The target is the RNA polymerase sigma-70 region 2 domain-containing protein from Sorangium cellulosum.

Target sequence: MERILAERRWIAARVTSGGVPRRDREDVVQAVIVAAWMAVEADRYRPDPSVAPRRALLGWLFGIVWRKVGHHVNRAWVRREIPMADPWSALPS

Starting binder: MSKEELIEKLLKELAKEFERYVKKKRKELEEIDDDDDFLDEQFKIYAYFQKLIRKKAKSLAKKLGKDAEEFFDKLNDEFFELFTEMFSKVS

Backbone model:
Amino acid sequence: MERILAERRWIAARVTSGGVPRRDREDVVQAVIVAAWMAVEADRYRPDPSVAPRRALLGWLFGIVWRKVGHHVNRAWVRREIPMADPWSALPS
Amino acid sequence: MSKEELIEKLLKELAKEFERYVKKKRKELEEIDDDDDFLDEQFKIYAYFQKLIRKKAKSLAKKLGKDAEEFFDKLNDEFFELFTEMFSKVS
Repeated sequence: MERILAERRWIAARVTSGGVPRRDREDVVQAVIVAAWMAVEADRYRPDPSVAPRRALLGWLFGIVWRKVGHHVNRAWVRREIPMADPWSALPS
Repeated sequence: MSKEELIEKLLKELAKEFERYVKKKRKELEEIDDDDDFLDEQFKIYAYFQKLIRKKAKSLAKKLGKDAEEFFDKLNDEFFELFTEMFSKVS
């Protein structure tokens, strides 16, 4: 956990450059940290011992950031850009 | 066409775009020595393709309506798997 928290600034920079709005950044960063911590607790973090410890950690965190940022930004985009209230656009065709 | 077939089709299109993009960028990527810089460049590529996903799937998202969020979650997760496989072949 402490090593994950030490990378909070790195995570926040990636969350920002991935397009997460300022008001949502802290929540997404926290979701990344929680997901990473849960994965470590489940023994899912298996770093390559031939790779420097920080390099291995950042490479692994990259995947978690990818998923959390992608889910957040794509859902936000869908909600803004895809009209759901128009009955004609909601019909299958 | 099922959701799974649409995802597969989009992944094939994204794979072609990724291969073209990486061929253009290969020399630049090979010259990056610093690990933090290399990871940052990978994330810039991710951000580019995330925008491309939305562009290619916009009309489908309109047809899916309320199912669009679930579809994009699945597409994002499967594209991550594709990206890591293809990117490690380049590096």

All structures and binding outcomes here are computed predictions, not measurements.

The first mutant has leucine in place of the binder's Asn76, which rests against target Gly70. The predicted effect is negative, and the starting design remains the template. No reliable binding pose emerges, perhaps because this close approach to the target helix suits a polar amide better than a branched hydrocarbon.

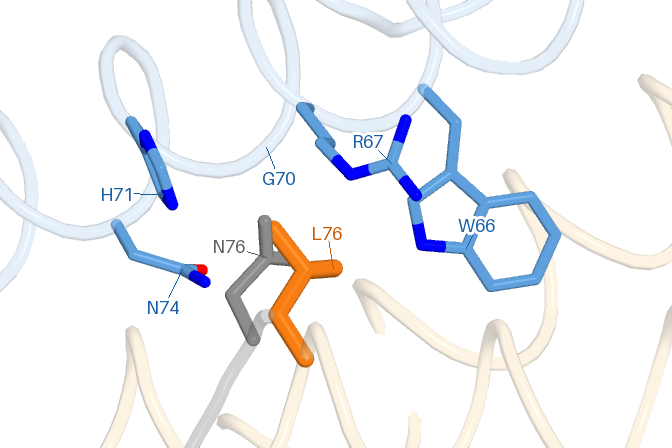
Leucine in place of Asn76, with the old side chain gray, the new one orange, and target residues including Gly70 and His71 blue. Here and below, any dashes link polar atoms that lie close in one sampled model; the text counts only contacts that most of the models share.

Next, leucines replace both Gln42, which contacts target Phe62, and Ala68, which contacts target Val78. Together they have a negative predicted effect. Both keep those partners and Leu68 also reaches target Ile82. Elsewhere, binder Gln50 gains a hydrogen bond to target Asn74, but binder Asp73 loses its salt bridge to target Arg75. That loss may matter, though neither substitution can be blamed alone.

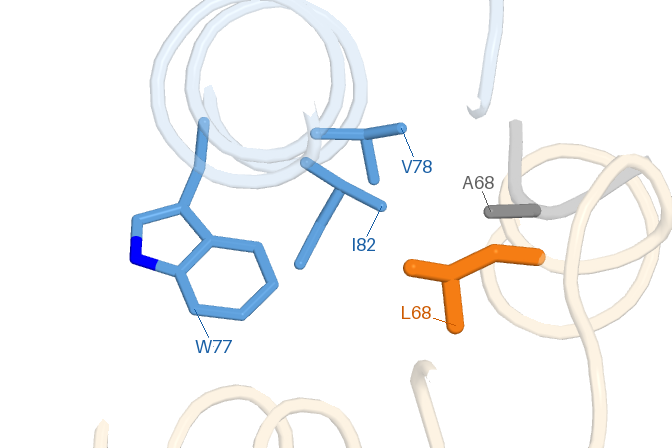
Leucine in place of Ala68, near target Trp77, Val78 and Ile82.

Binder Glu69 lies against target Arg75 and Val78 and forms a salt bridge with Arg79. With tryptophan in its place, the predicted effect is negative. The complex becomes uncertain, plausibly because a bulky, neutral ring cannot supply the charge these arginines favor.

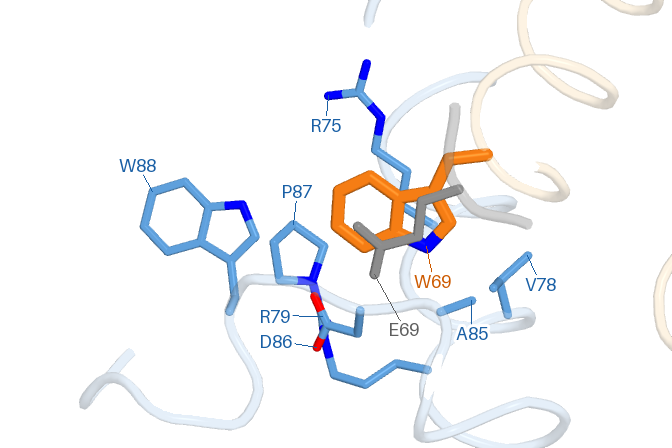
Tryptophan in place of Glu69, near target Arg75, Val78 and Arg79.

Tyrosine in place of Phe83 adds a hydroxyl to a binder ring that touches target Phe62 and Trp66. The predicted effect is neutral, so the template stays. Tyrosine keeps both partners, and the hydroxyl seems to offer little.

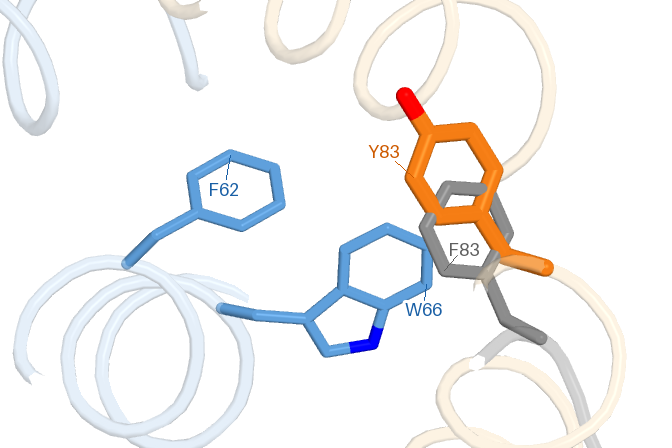
Tyrosine in place of Phe83, beside target Phe62 and Trp66.

Another mutant combines glutamate in place of Asp40 with serine in place of Arg54. Binder Asp40 forms a salt bridge with target Arg14, while binder Arg54 hydrogen-bonds to target Asn74 and lies on Trp77. For the pair, the predicted effect is negative, with no dependable pose. The longer acid may fit poorly, or serine may be too short to cover Trp77.

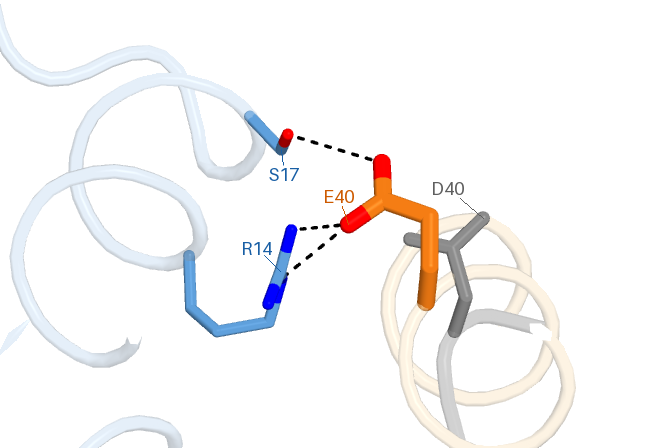
Glutamate in place of Asp40, near target Arg14 and Ser17.

Leucine in place of Phe79 removes one of the binder rings touching target Trp66. This has a negligible predicted effect and is not kept. Leucine makes no consistent target contact, which suggests the original one is dispensable.

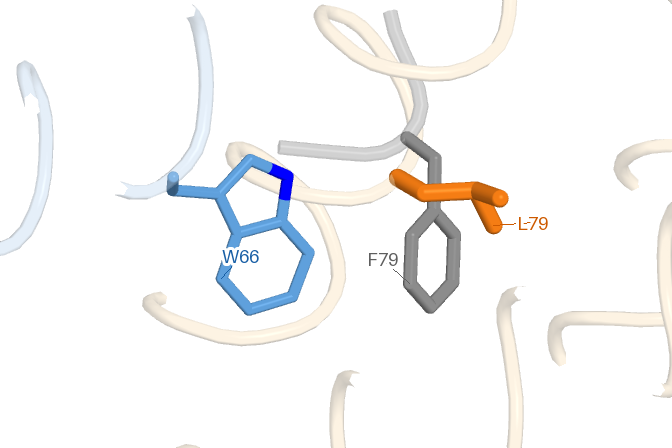
Leucine in place of Phe79, near target Trp66.

Lys66, in a binder loop, only grazes target Met84. Glutamate in its place has a strongly negative predicted effect, and the binder finds no convincing pose. So faint a contact does not explain this, although reversing the charge might disturb the binder's own loop.

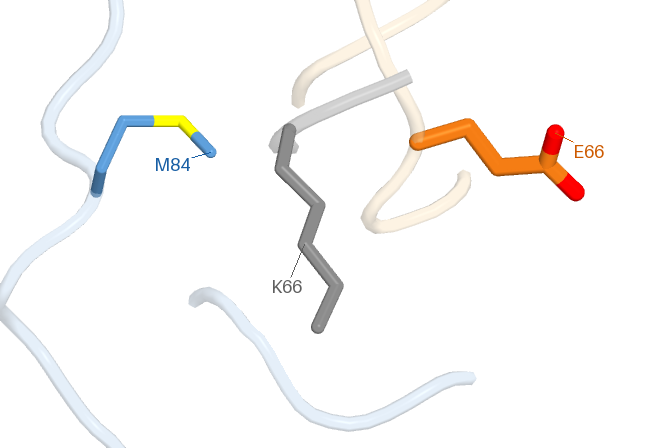
Glutamate in place of Lys66, overlaid on the earlier design's pose near target Met84.

Now phenylalanine in place of Leu39 comes with alanine in place of Phe80. Binder Leu39 touches target Leu58, and binder Phe80 touches target Gly63 and Trp66. The predicted effect is positive, and this mutant becomes the template. Phe39 spreads across target Trp10, Arg55, Leu58 and Gly59, while Ala80 meets Trp66 and Arg67. Binder Asp33 and Phe38 also engage target Arg55, though a few contacts elsewhere lapse. The larger ring may fill spare room while the alanine lets its helix settle, but their contributions cannot be separated.

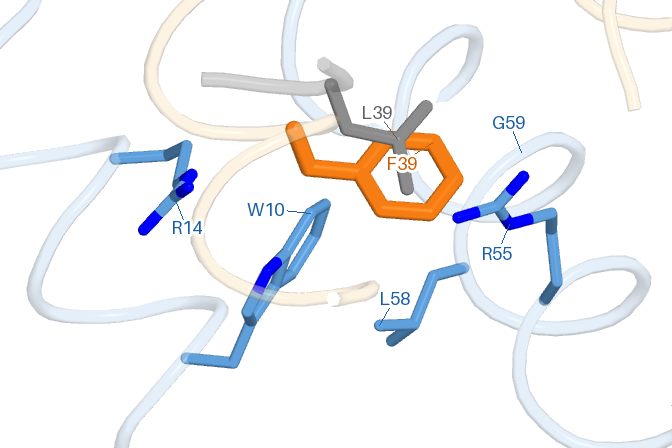
Phenylalanine in place of Leu39, among target Trp10, Arg55, Leu58 and Gly59.

In this template, binder Asp73 touches target His71 and pairs with Arg75, while binder Asn76 sits on target Gly70 and hydrogen-bonds to the Trp66 backbone. Putting glutamate in place of Asp73 and serine in place of Asn76 has a strongly negative predicted effect. No trustworthy pose remains. These polar contacts may need exact side-chain lengths, though either substitution could be responsible.

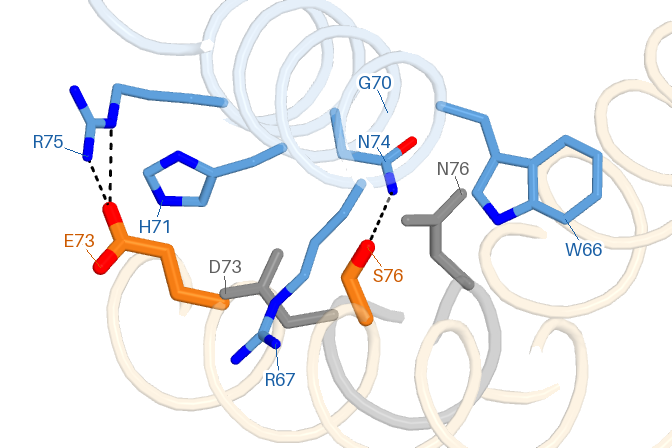
Serine in place of Asn76 and glutamate in place of Asp73, near target Trp66, Gly70, His71 and Arg75.

Histidine in place of Phe83 follows, at a point where this binder phenylalanine no longer touches the target consistently. Here the predicted effect is positive, and histidine joins the template. His83 contacts target Phe62 and Trp66, and Trp66 also gains packing from binder Ile45 and Phe49 and a hydrogen bond from the Asn76 backbone. A smaller ring may let these neighbors close in, although tyrosine was tried on a different template and is not directly comparable.

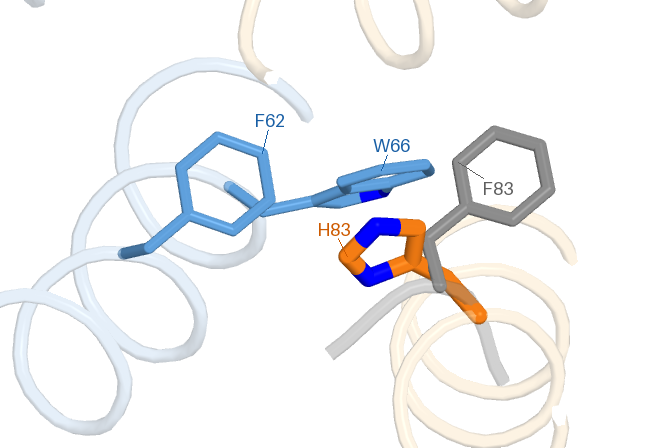
Histidine in place of Phe83, beside target Phe62 and Trp66.

Binder Tyr46 covers target Trp66, Val69 and Gly70 and hydrogen-bonds to the Gly70 backbone. With alanine in its place, the predicted effect is strongly negative. Ala46 reaches only Trp66, and the new contacts from binder Ile45, Phe49 and Asn76 disappear. The tyrosine probably fills the space over the glycine and steadies the surrounding packing.

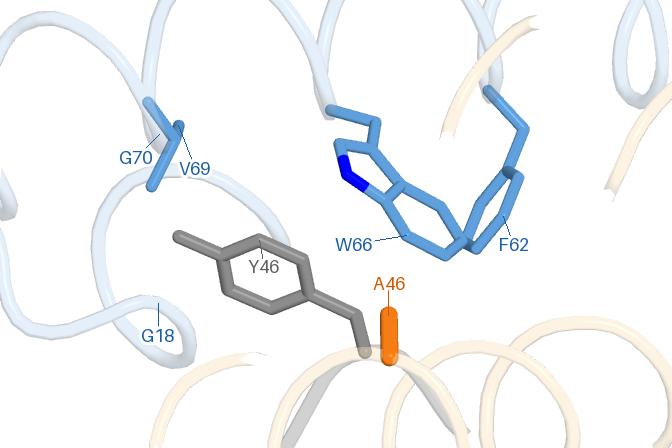
Alanine in place of Tyr46, near target Trp66, Val69 and Gly70.

Alanine in place of Tyr46 is then paired with lysine in place of binder Arg54, which currently just rests on target Trp77. Again the predicted effect is strongly negative. Lys54 keeps Trp77 and hydrogen-bonds to target Asn74, and Ala46 touches target Phe62 and Trp66, but the same three neighboring contacts vanish. Since alanine alone does similar damage, the missing tyrosine is the likely cause.

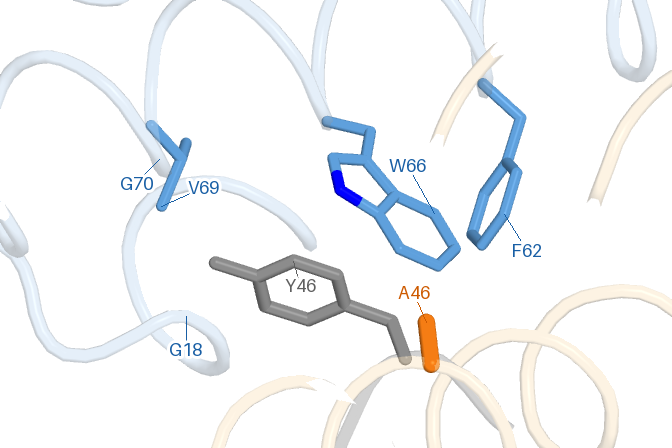
Alanine in place of Tyr46 in the double mutant, near target Phe62, Trp66 and Gly70.

Tryptophan in place of Phe43 enlarges a binder ring lying against target Arg14, Ser17, Gly18 and Phe62. The predicted effect is positive, so this is carried into the template. Trp43 additionally reaches target Val65 and Trp66 and hydrogen-bonds to Ser17, while binder Phe39 and Tyr46 pick up further contacts. Indole seems well suited to bridging two target helices, offering both a broad face and a hydrogen-bond donor.

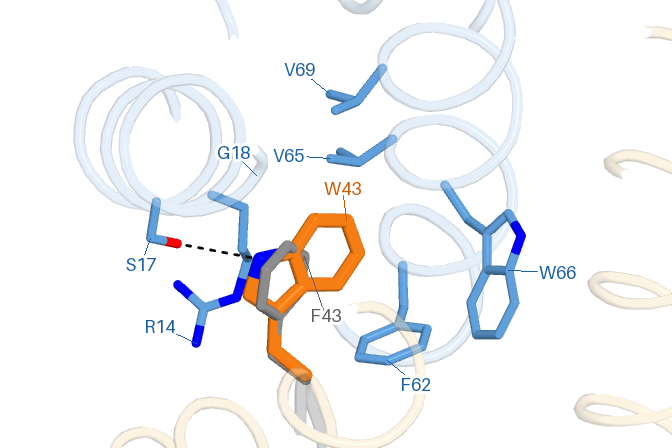
Tryptophan in place of Phe43, among target Arg14, Ser17, Gly18, Phe62, Val65 and Trp66.

Binder Thr84 has no persistent target contact. Glutamine in its place has a neutral predicted effect and is not retained. It merely brushes target Arg67, probably too lightly to matter.

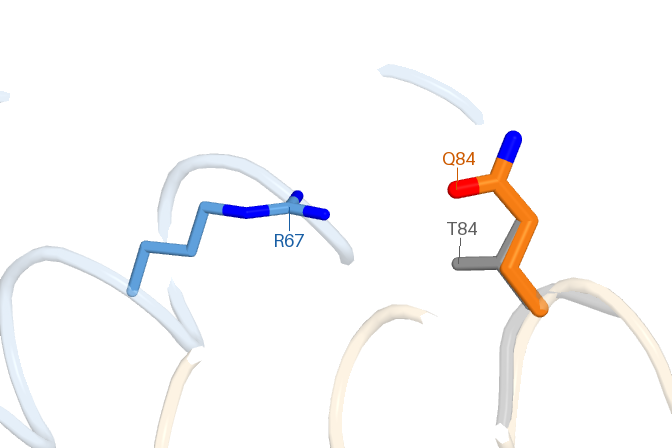
Glutamine in place of Thr84, near target Arg67.

Lysine in place of binder Arg54 is next tried alone, with the arginine now both touching target Trp77 and hydrogen-bonding to Asn74. The predicted effect is negligible, leaving the template as it is. Lysine loses the hydrogen bond but still lies on Trp77, so a long, positively charged side chain appears sufficient.

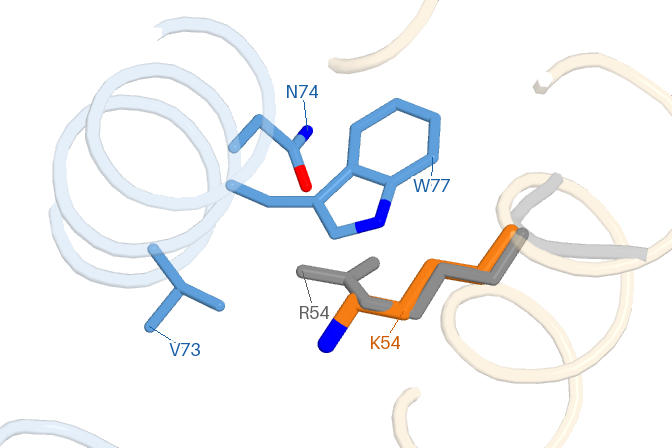
Lysine in place of Arg54, near target Asn74 and Trp77.

Binder Gln50 also hydrogen-bonds to target Asn74. For lysine in its place, the predicted effect is neutral, and glutamine stays. Lys50 bonds to the backbone of target Gly18 instead, while binder Arg54 loses its bond to target Asn74 and binder Ala61 leaves target Trp77. The gain and losses may roughly cancel.

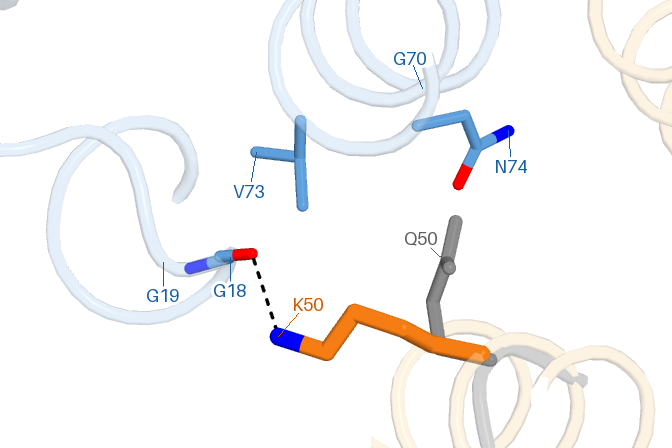
Lysine in place of Gln50, near target Gly18 and Asn74.

The best design overall carries Phe39, Trp43, Ala80 and His83. It has a confidently modelled interface and is predicted to bind far better than the starting design.

Final binder: MSKEELIEKLLKELAKEFERYVKKKRKELEEIDDDDDFFDEQWKIYAYFQKLIRKKAKSLAKKLGKDAEEFFDKLNDEFAELHTEMFSKVS

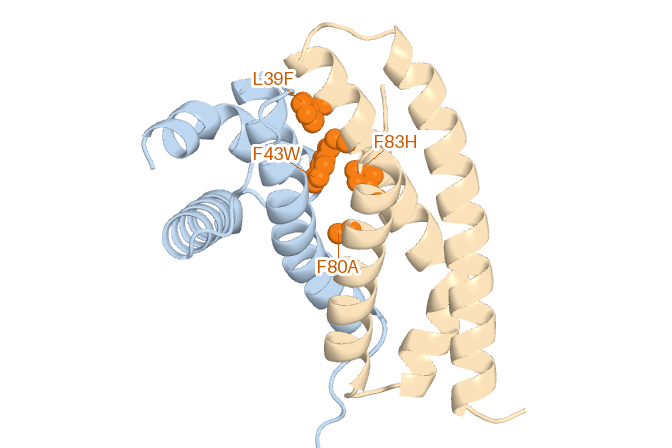
The final complex, with the target pale blue, the binder pale orange and the side chains that differ from the start as orange spheres.

For this target, the predictions favor an aromatic core: binder Phe39 by target Trp10 and Leu58, Trp43 between target Ser17 and Phe62, and Tyr46 over target Trp66 and Gly70. Nearby, they favor histidine at binder position 83 and alanine at 80, the latter tested only together with Phe39.

Around that core, the preferred design sets binder Asp35, Asp36, Asp40, Glu69 and Asp73 against target Arg55, Arg54, Arg14, Arg79 and Arg75, respectively, and keeps Asn76 close to the target backbone. Binder positions 50, 54, 79 and 84 tolerate the single substitutions tried. The predictions argue against shrinking Tyr46 to alanine, putting hydrophobic bulk at 69 or 76, and reversing the charge of Lys66. Lengthening the acids at 40 or 73 also looks risky, though each was tested only alongside another substitution.